The target is a YprB ribonuclease H-like domain-containing protein from a Poribacteria bacterium, possibly just one domain of it. Its binding site consists of helices and adjoining loops.

Target sequence: MPIKVRYVIFEIRAVPQTRTCENSMKIVVIDTETIRWSEEVPGRWANVESFGLTILVIGIPNNDSLEFQVCSPNYADHLSRLQLQFSDRETIETTLNEAERIVSFNADNFDFQILESAQFDVQQWKGKSFDILTQFTQRTGHRINLENLAKTQFGSSKTFITAKQAVEFWRAGLELMRGWSGKNADKQYSDTFCRNVAKHLFQEVVEYCKQDVRLTYQLYQHILENQSLSYTDRRSDTKKKIELVV

Starting minibinder: MRRMRRSALRVLFRVAIFFAKRFGFDEDFEVLRRLKRSPESRDVIFEKLERLLEKRLEPFDFFLR

The two are predicted to dock like this:
Amino acid sequence: MPIKVRYVIFEIRAVPQTRTCENSMKIVVIDTETIRWSEEVPGRWANVESFGLTILVIGIPNNDSLEFQVCSPNYADHLSRLQLQFSDRETIETTLNEAERIVSFNADNFDFQILESAQFDVQQWKGKSFDILTQFTQRTGHRINLENLAKTQFGSSKTFITAKQAVEFWRAGLELMRGWSGKNADKQYSDTFCRNVAKHLFQEVVEYCKQDVRLTYQLYQHILENQSLSYTDRRSDTKKKIELVV
Amino acid sequence: MRRMRRSALRVLFRVAIFFAKRFGFDEDFEVLRRLKRSPESRDVIFEKLERLLEKRLEPFDFFLR
């Protein structure tokens, strides 16, 4: 009987509640989009710096929701013409510098290299990275996609577009902004229509990226609350669970 | 000399196909196929495609104001 009582005390110690720094920890969540897909980059995933940043989205927790900062340093002129309000480089750097932890899905092997190619100094940020895919891969020995984790945990569906379509939509928007050639190409009527379609395409890419940030944040919260992560093993078509200590 | 860029027109076709798939506008596929084969000038094809897309993008137009 006494041994059983001590195990109960141990369980209580494992449960509380500690006012852990996670409850007061300043975290942000990041994701990026690119102008090229892997099939278009020589060396493919070995040459991440050549994918080309289109947008960086930062999710900033505020009580029950996320606030977003969106930055597109390579396309600021295009976005300004469309009256799309994006954060400047200084605002983004301040947010990431002040964060105590930067949460992501695959940033260790992808997004930080994309940001570095866009002239961001990423070394400080890499030092405070919490990459959910890194955590998963270290425990299982294999990779997984965000869709699998989000669907298994929450029943969440992805957005209507895919990652490849996000690349294609951004390029399509840029092409529409060029619309007509020559010095007399600027017909108010036709040019306005193409710019309106381009604006919509860029907004679809932004919303796609925001959704990945939301799902990544939900996964992070799940890990903090449950110290575990469930996934669907594609070979057996069965649900499996891993333990995550952080 | 002004002319519609070929690549911009191709993009508008791809956008129209995307919305037809997303929202189930199955009749648009045949319209788009006929426009793609049309012997008309690019300006006429653009005007027809513009009218189709304006009709289909109307629910999203509030983002453009």

The binder has 65 residues, so all higher numbers belong to the target. Every structure and binding outcome here is a computer prediction, not a measurement. Each round makes substitutions in the baseline, the best design so far, and is compared with it.

What do V11I and R22K do in the binder's first helix? V11 rests against A172, E175 and L176, while R22 contacts F160 and forms a salt bridge with E204. The pair is predicted to improve binding and becomes the baseline. Both new residues keep those partners. Isoleucine may fill the space more fully, but neither substitution is tested alone.

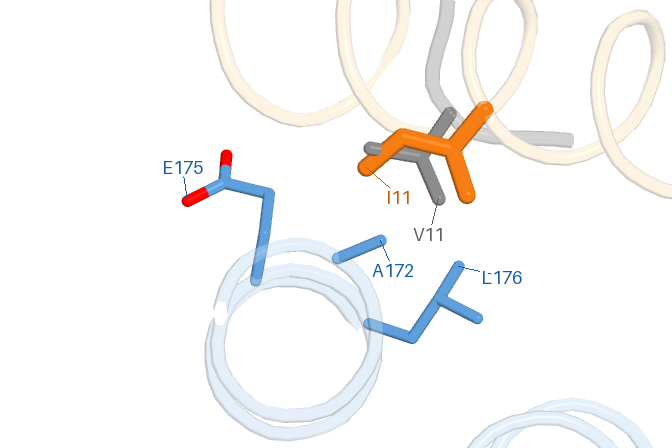
V11I is shown beside A172, E175 and L176, with the old side chain gray, the new one orange and target residues blue. These views use one predicted model apiece and draw its polar contacts as dashes; the text counts only contacts that most of the models share.

How do M1W and K21Y fare? M1, at the binder's tip, grazes N184, and K21, in the first helix, grazes F160. Together they are predicted to destabilize the complex and are dropped. W1 still only brushes N184, Y21 lies against F160, and the binder shifts. These contacts do not explain the decline.

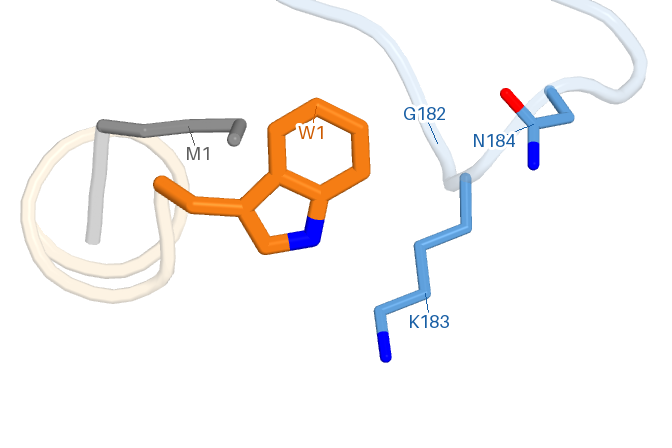
M1W is shown with target G182, K183 and N184.

What about R42D and E50Q in the third helix? R42 has no lasting target contact, and E50 leans on F193. Binding is predicted to improve greatly, and both are kept. The binder repositions: Q50 touches Y189 as well as F193, while D42, A8 and L9 settle against W180, and D43 hydrogen-bonds to it. Enclosing this large ring plausibly drives the gain, though the credit cannot be divided.

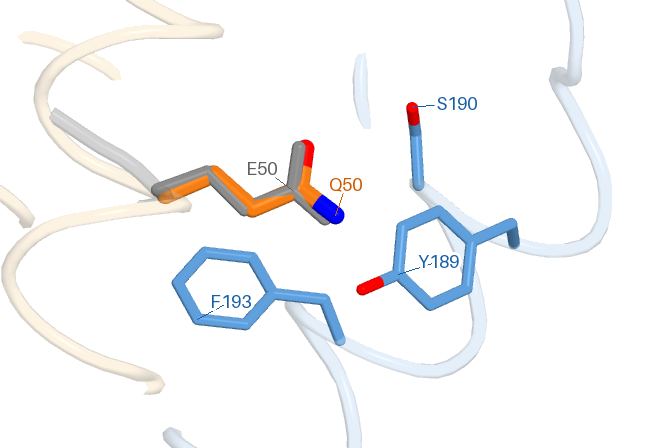
E50Q is shown with target Y189, S190 and F193.

Does R6N matter? In the first helix, R6 contacts W180 and hydrogen-bonds to S181. Predicted binding is essentially unchanged, so the baseline stands. Asparagine makes the same interactions, suggesting that arginine's length and charge are dispensable here.

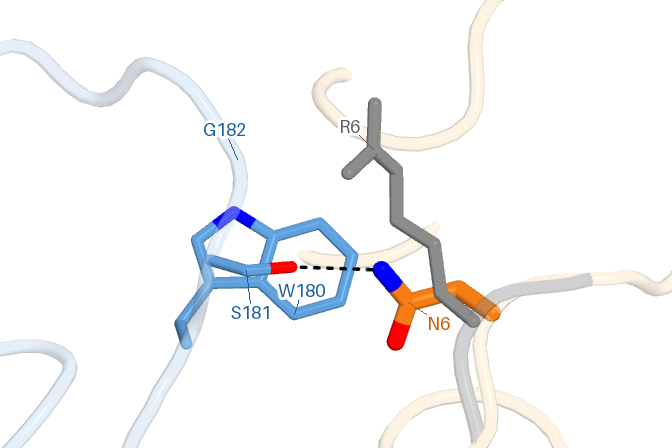
R6N is shown with target W180, S181 and G182.

What follows from R14H and E47F? R14, in the first helix, forms a salt bridge with E168, and E47, in the third, skims N184. The pair is predicted to impair binding and is discarded. Neither new residue holds a steady contact. Losing the bridge is a likely cause, since histidine is shorter and usually uncharged.

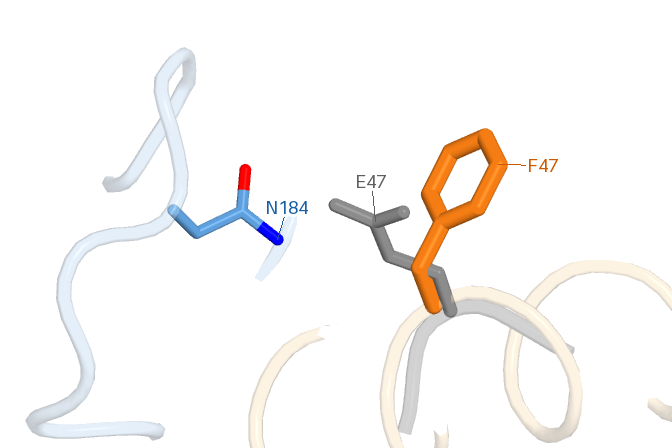
E47F is shown with target N184.

How does the complex respond to M4R? M4, early in the first helix, now has no consistent target partner. The substitution is predicted to stabilize the complex and joins the baseline. R4 lies against R178 and S181 and hydrogen-bonds to the backbone of R178. These gains apparently outweigh having two positive side chains close together.

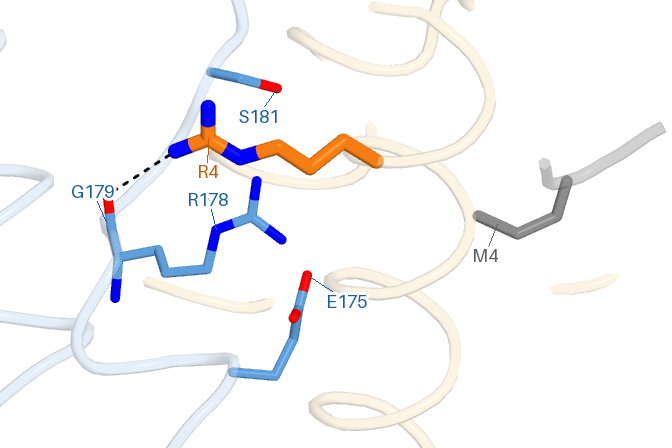
M4R is shown with target E175, R178, G179 and S181, the old binder overlaid on the new pose.

What happens with A8T and L49P? A8 sits against W180 from the first helix, and L49 just reaches F193 from the third. They are predicted to impair binding severely and are dropped. No reliable bound arrangement emerges, so new contacts cannot be read. Proline tends to break helices and is the main suspect, although threonine may contribute.

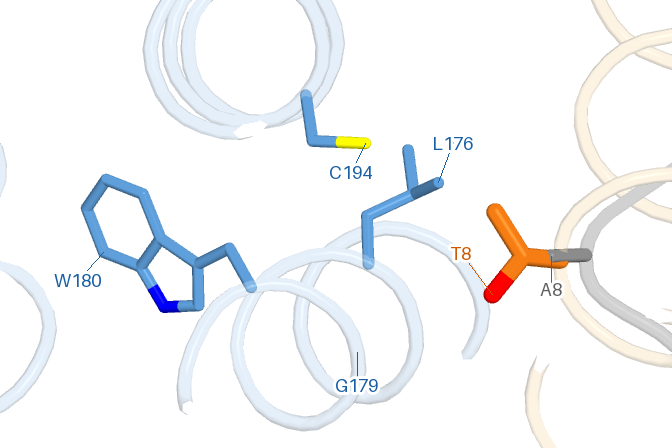
A8T is shown with target L176, G179, W180 and C194.

What does F19Y do in the first helix? F19 makes only glancing contact with H200 and E204. This substitution is predicted to improve binding and is carried forward. Y19 rests against E204 and hydrogen-bonds to it. The added hydroxyl probably suits this acidic neighbor, enough to offset the binder's F60 leaving H200.

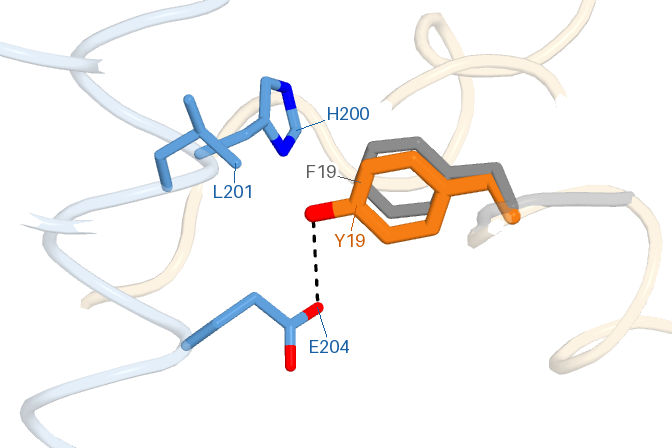
F19Y is shown with target H200, L201 and E204.

What is the effect of L64F in the binder's tail? L64 has no persistent target contact. The complex is predicted to be about as stable as before, and L64 stays. F64 meets K199, H200 and Q203, and its backbone hydrogen-bonds to K199, so extra contacts need not bring a predicted benefit.

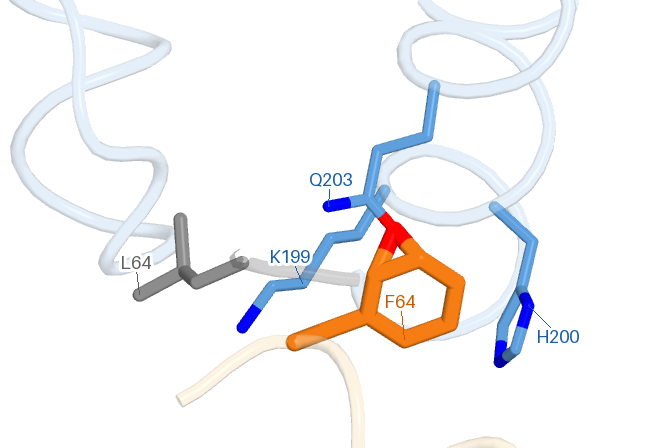
L64F is shown with target K199, H200 and Q203, the old binder overlaid on the new pose.

And if L64F is combined with F46L? L64 lacks a regular partner, while F46, in the third helix, nestles among W180, S190, F193 and C194. This pairing is predicted to destabilize the complex sharply and is rejected. The binder shifts, and neither new residue stays in contact. Since L64F alone makes little difference, losing the F46 ring is the probable cause.

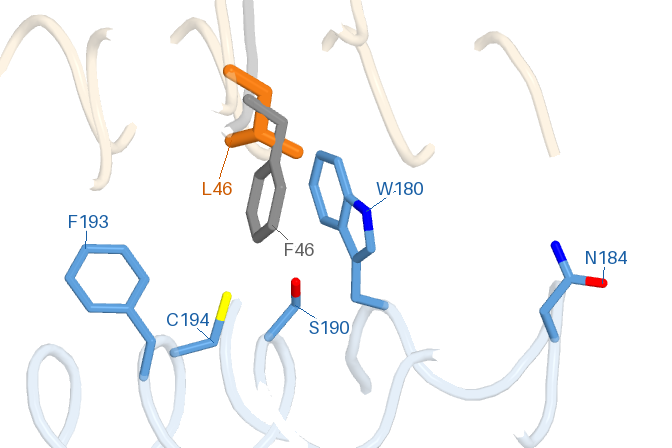
F46L is shown with target W180, N184, S190, F193 and C194.

Where do L12V and F63T lead? L12, in the first helix, lies against L176, F193 and V197, and F63, in the tail, against Q203. They are predicted to impair binding, leaving the baseline in place. The binder moves, V12 keeps only F193, and T63 merely brushes Q83. Valine may be too short for this hydrophobic patch, though the tail change could also matter.

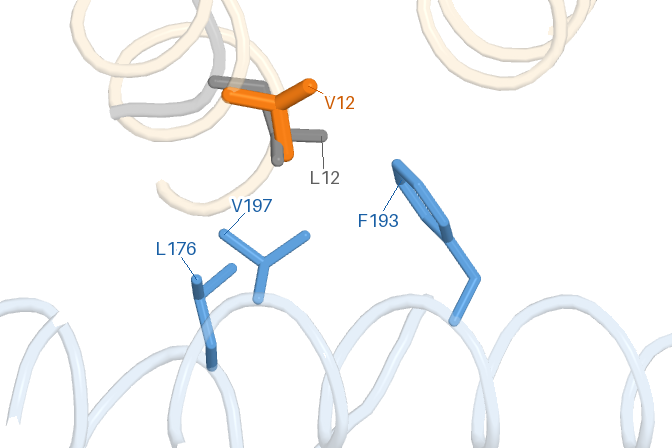
L12V is shown with target L176, F193 and V197.

What comes of A8I with D61F? A8 touches W180, and D61, in the tail, hydrogen-bonds to N196 and H200. Predicted binding hardly changes, and neither is adopted. I8 reaches L176 and G179 as well as W180, while F61 rests on H200 without the hydrogen bonds. Gains and losses may cancel. Position 8 seems to have room for a branched side chain, which strengthens the earlier suspicion of proline.

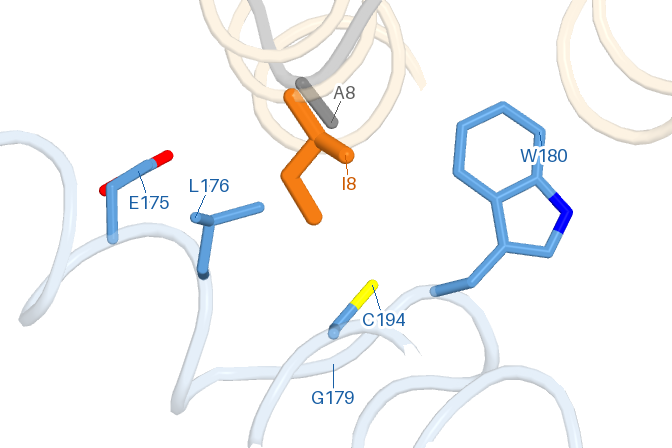
A8I is shown with target E175, L176, G179, W180 and C194.

How about K21V and D61E? K21 now lies against F160, and D61 has its hydrogen bonds to N196 and H200. The pair is predicted to leave stability much as it is and is not retained. V21 only skims F160, and E61 only skims H200, suggesting that the original contacts contribute little.

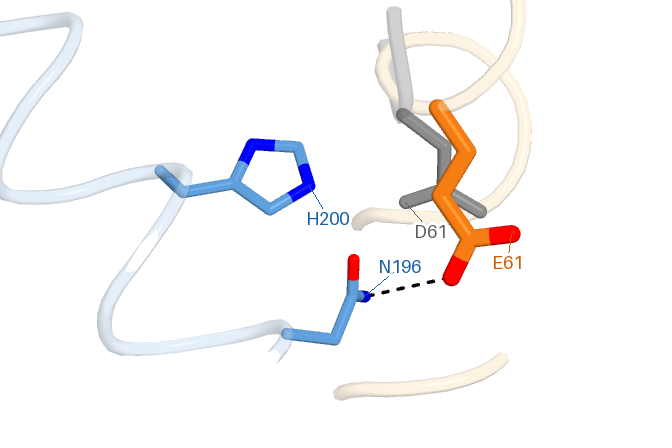
D61E is shown with target N196 and H200.

What results when K21R accompanies F46L? K21 contacts F160, and F46 sits among W180, S190, F193 and C194. The combination is predicted to destabilize the complex and is set aside. R21 makes scant contact with F160, while L46 loses C194 but keeps its other partners. Both designs carrying F46L fare worse, suggesting that leucine fills this space less well than phenylalanine.

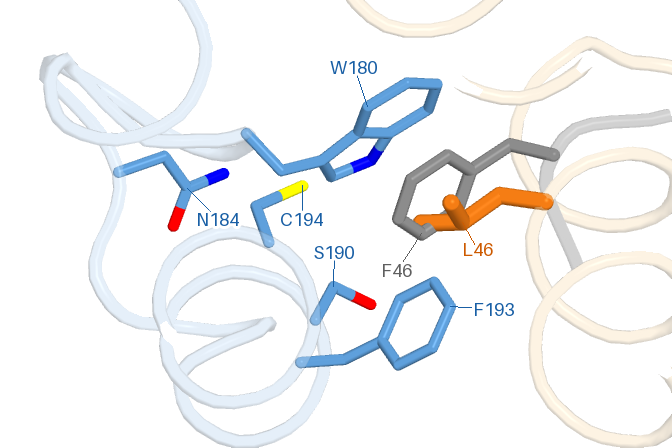
F46L is shown with target W180, N184, S190, F193 and C194.

What do K22H and E54I bring? K22 touches F160 and forms a salt bridge with E204, while E54, in the third helix, contacts F193 and hydrogen-bonds to Y189. Binding is predicted to be strongly impaired, and both are dropped. H22 keeps F160 and I54 keeps F193, but their polar links vanish, as does the bond from Y19 to E204. Those losses probably explain the decline, in unknown proportions.

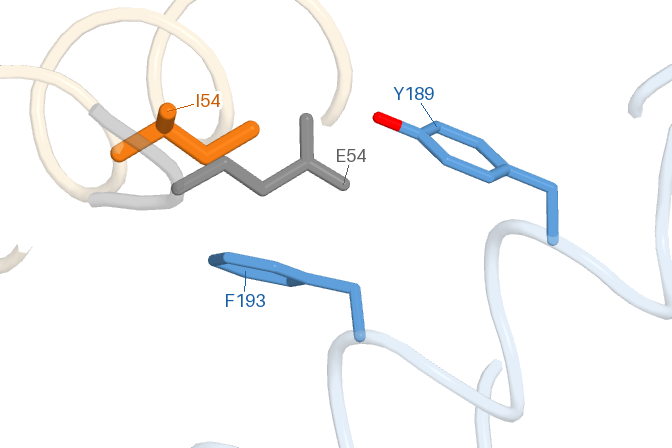
E54I is shown with target Y189 and F193.

The best design is the baseline reached with F19Y, which also carries M4R, V11I, R22K, R42D and E50Q. It is predicted to bind far better than the start, with a confidently modelled interface.

Final sequence: MRRRRRSALRILFRVAIFYAKKFGFDEDFEVLRRLKRSPESDDVIFEKLQRLLEKRLEPFDFFLR

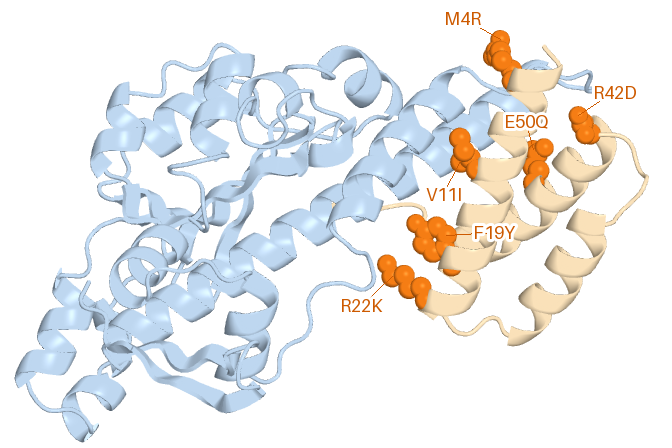
The final complex shows the target in pale blue and the binder in pale orange, with side chains that differ from the start as orange spheres.

For this target, the predictions favor two binder helices covering a hydrophobic surface from L176 and W180 to F193 and V197. The binder's F46 ring and L12 appear central, supported by I11 and the unvaried V15 and F18. The favored arrangement surrounds W180 and includes D42 and Q50, which are only tested together.

Around that core, the predictions favor matched polar partners: arginine at 4 for the backbone of R178, arginine at 14 for E168, tyrosine at 19 and a positive residue at 22 for E204, and glutamate at 54 for Y189. The evidence is cleanest at 4 and 19, which are each changed alone. Positions 6, 61 and 64 look more tolerant. The predictions argue against shrinking the central hydrophobic side chains, giving up the salt bridges or placing proline within the third helix.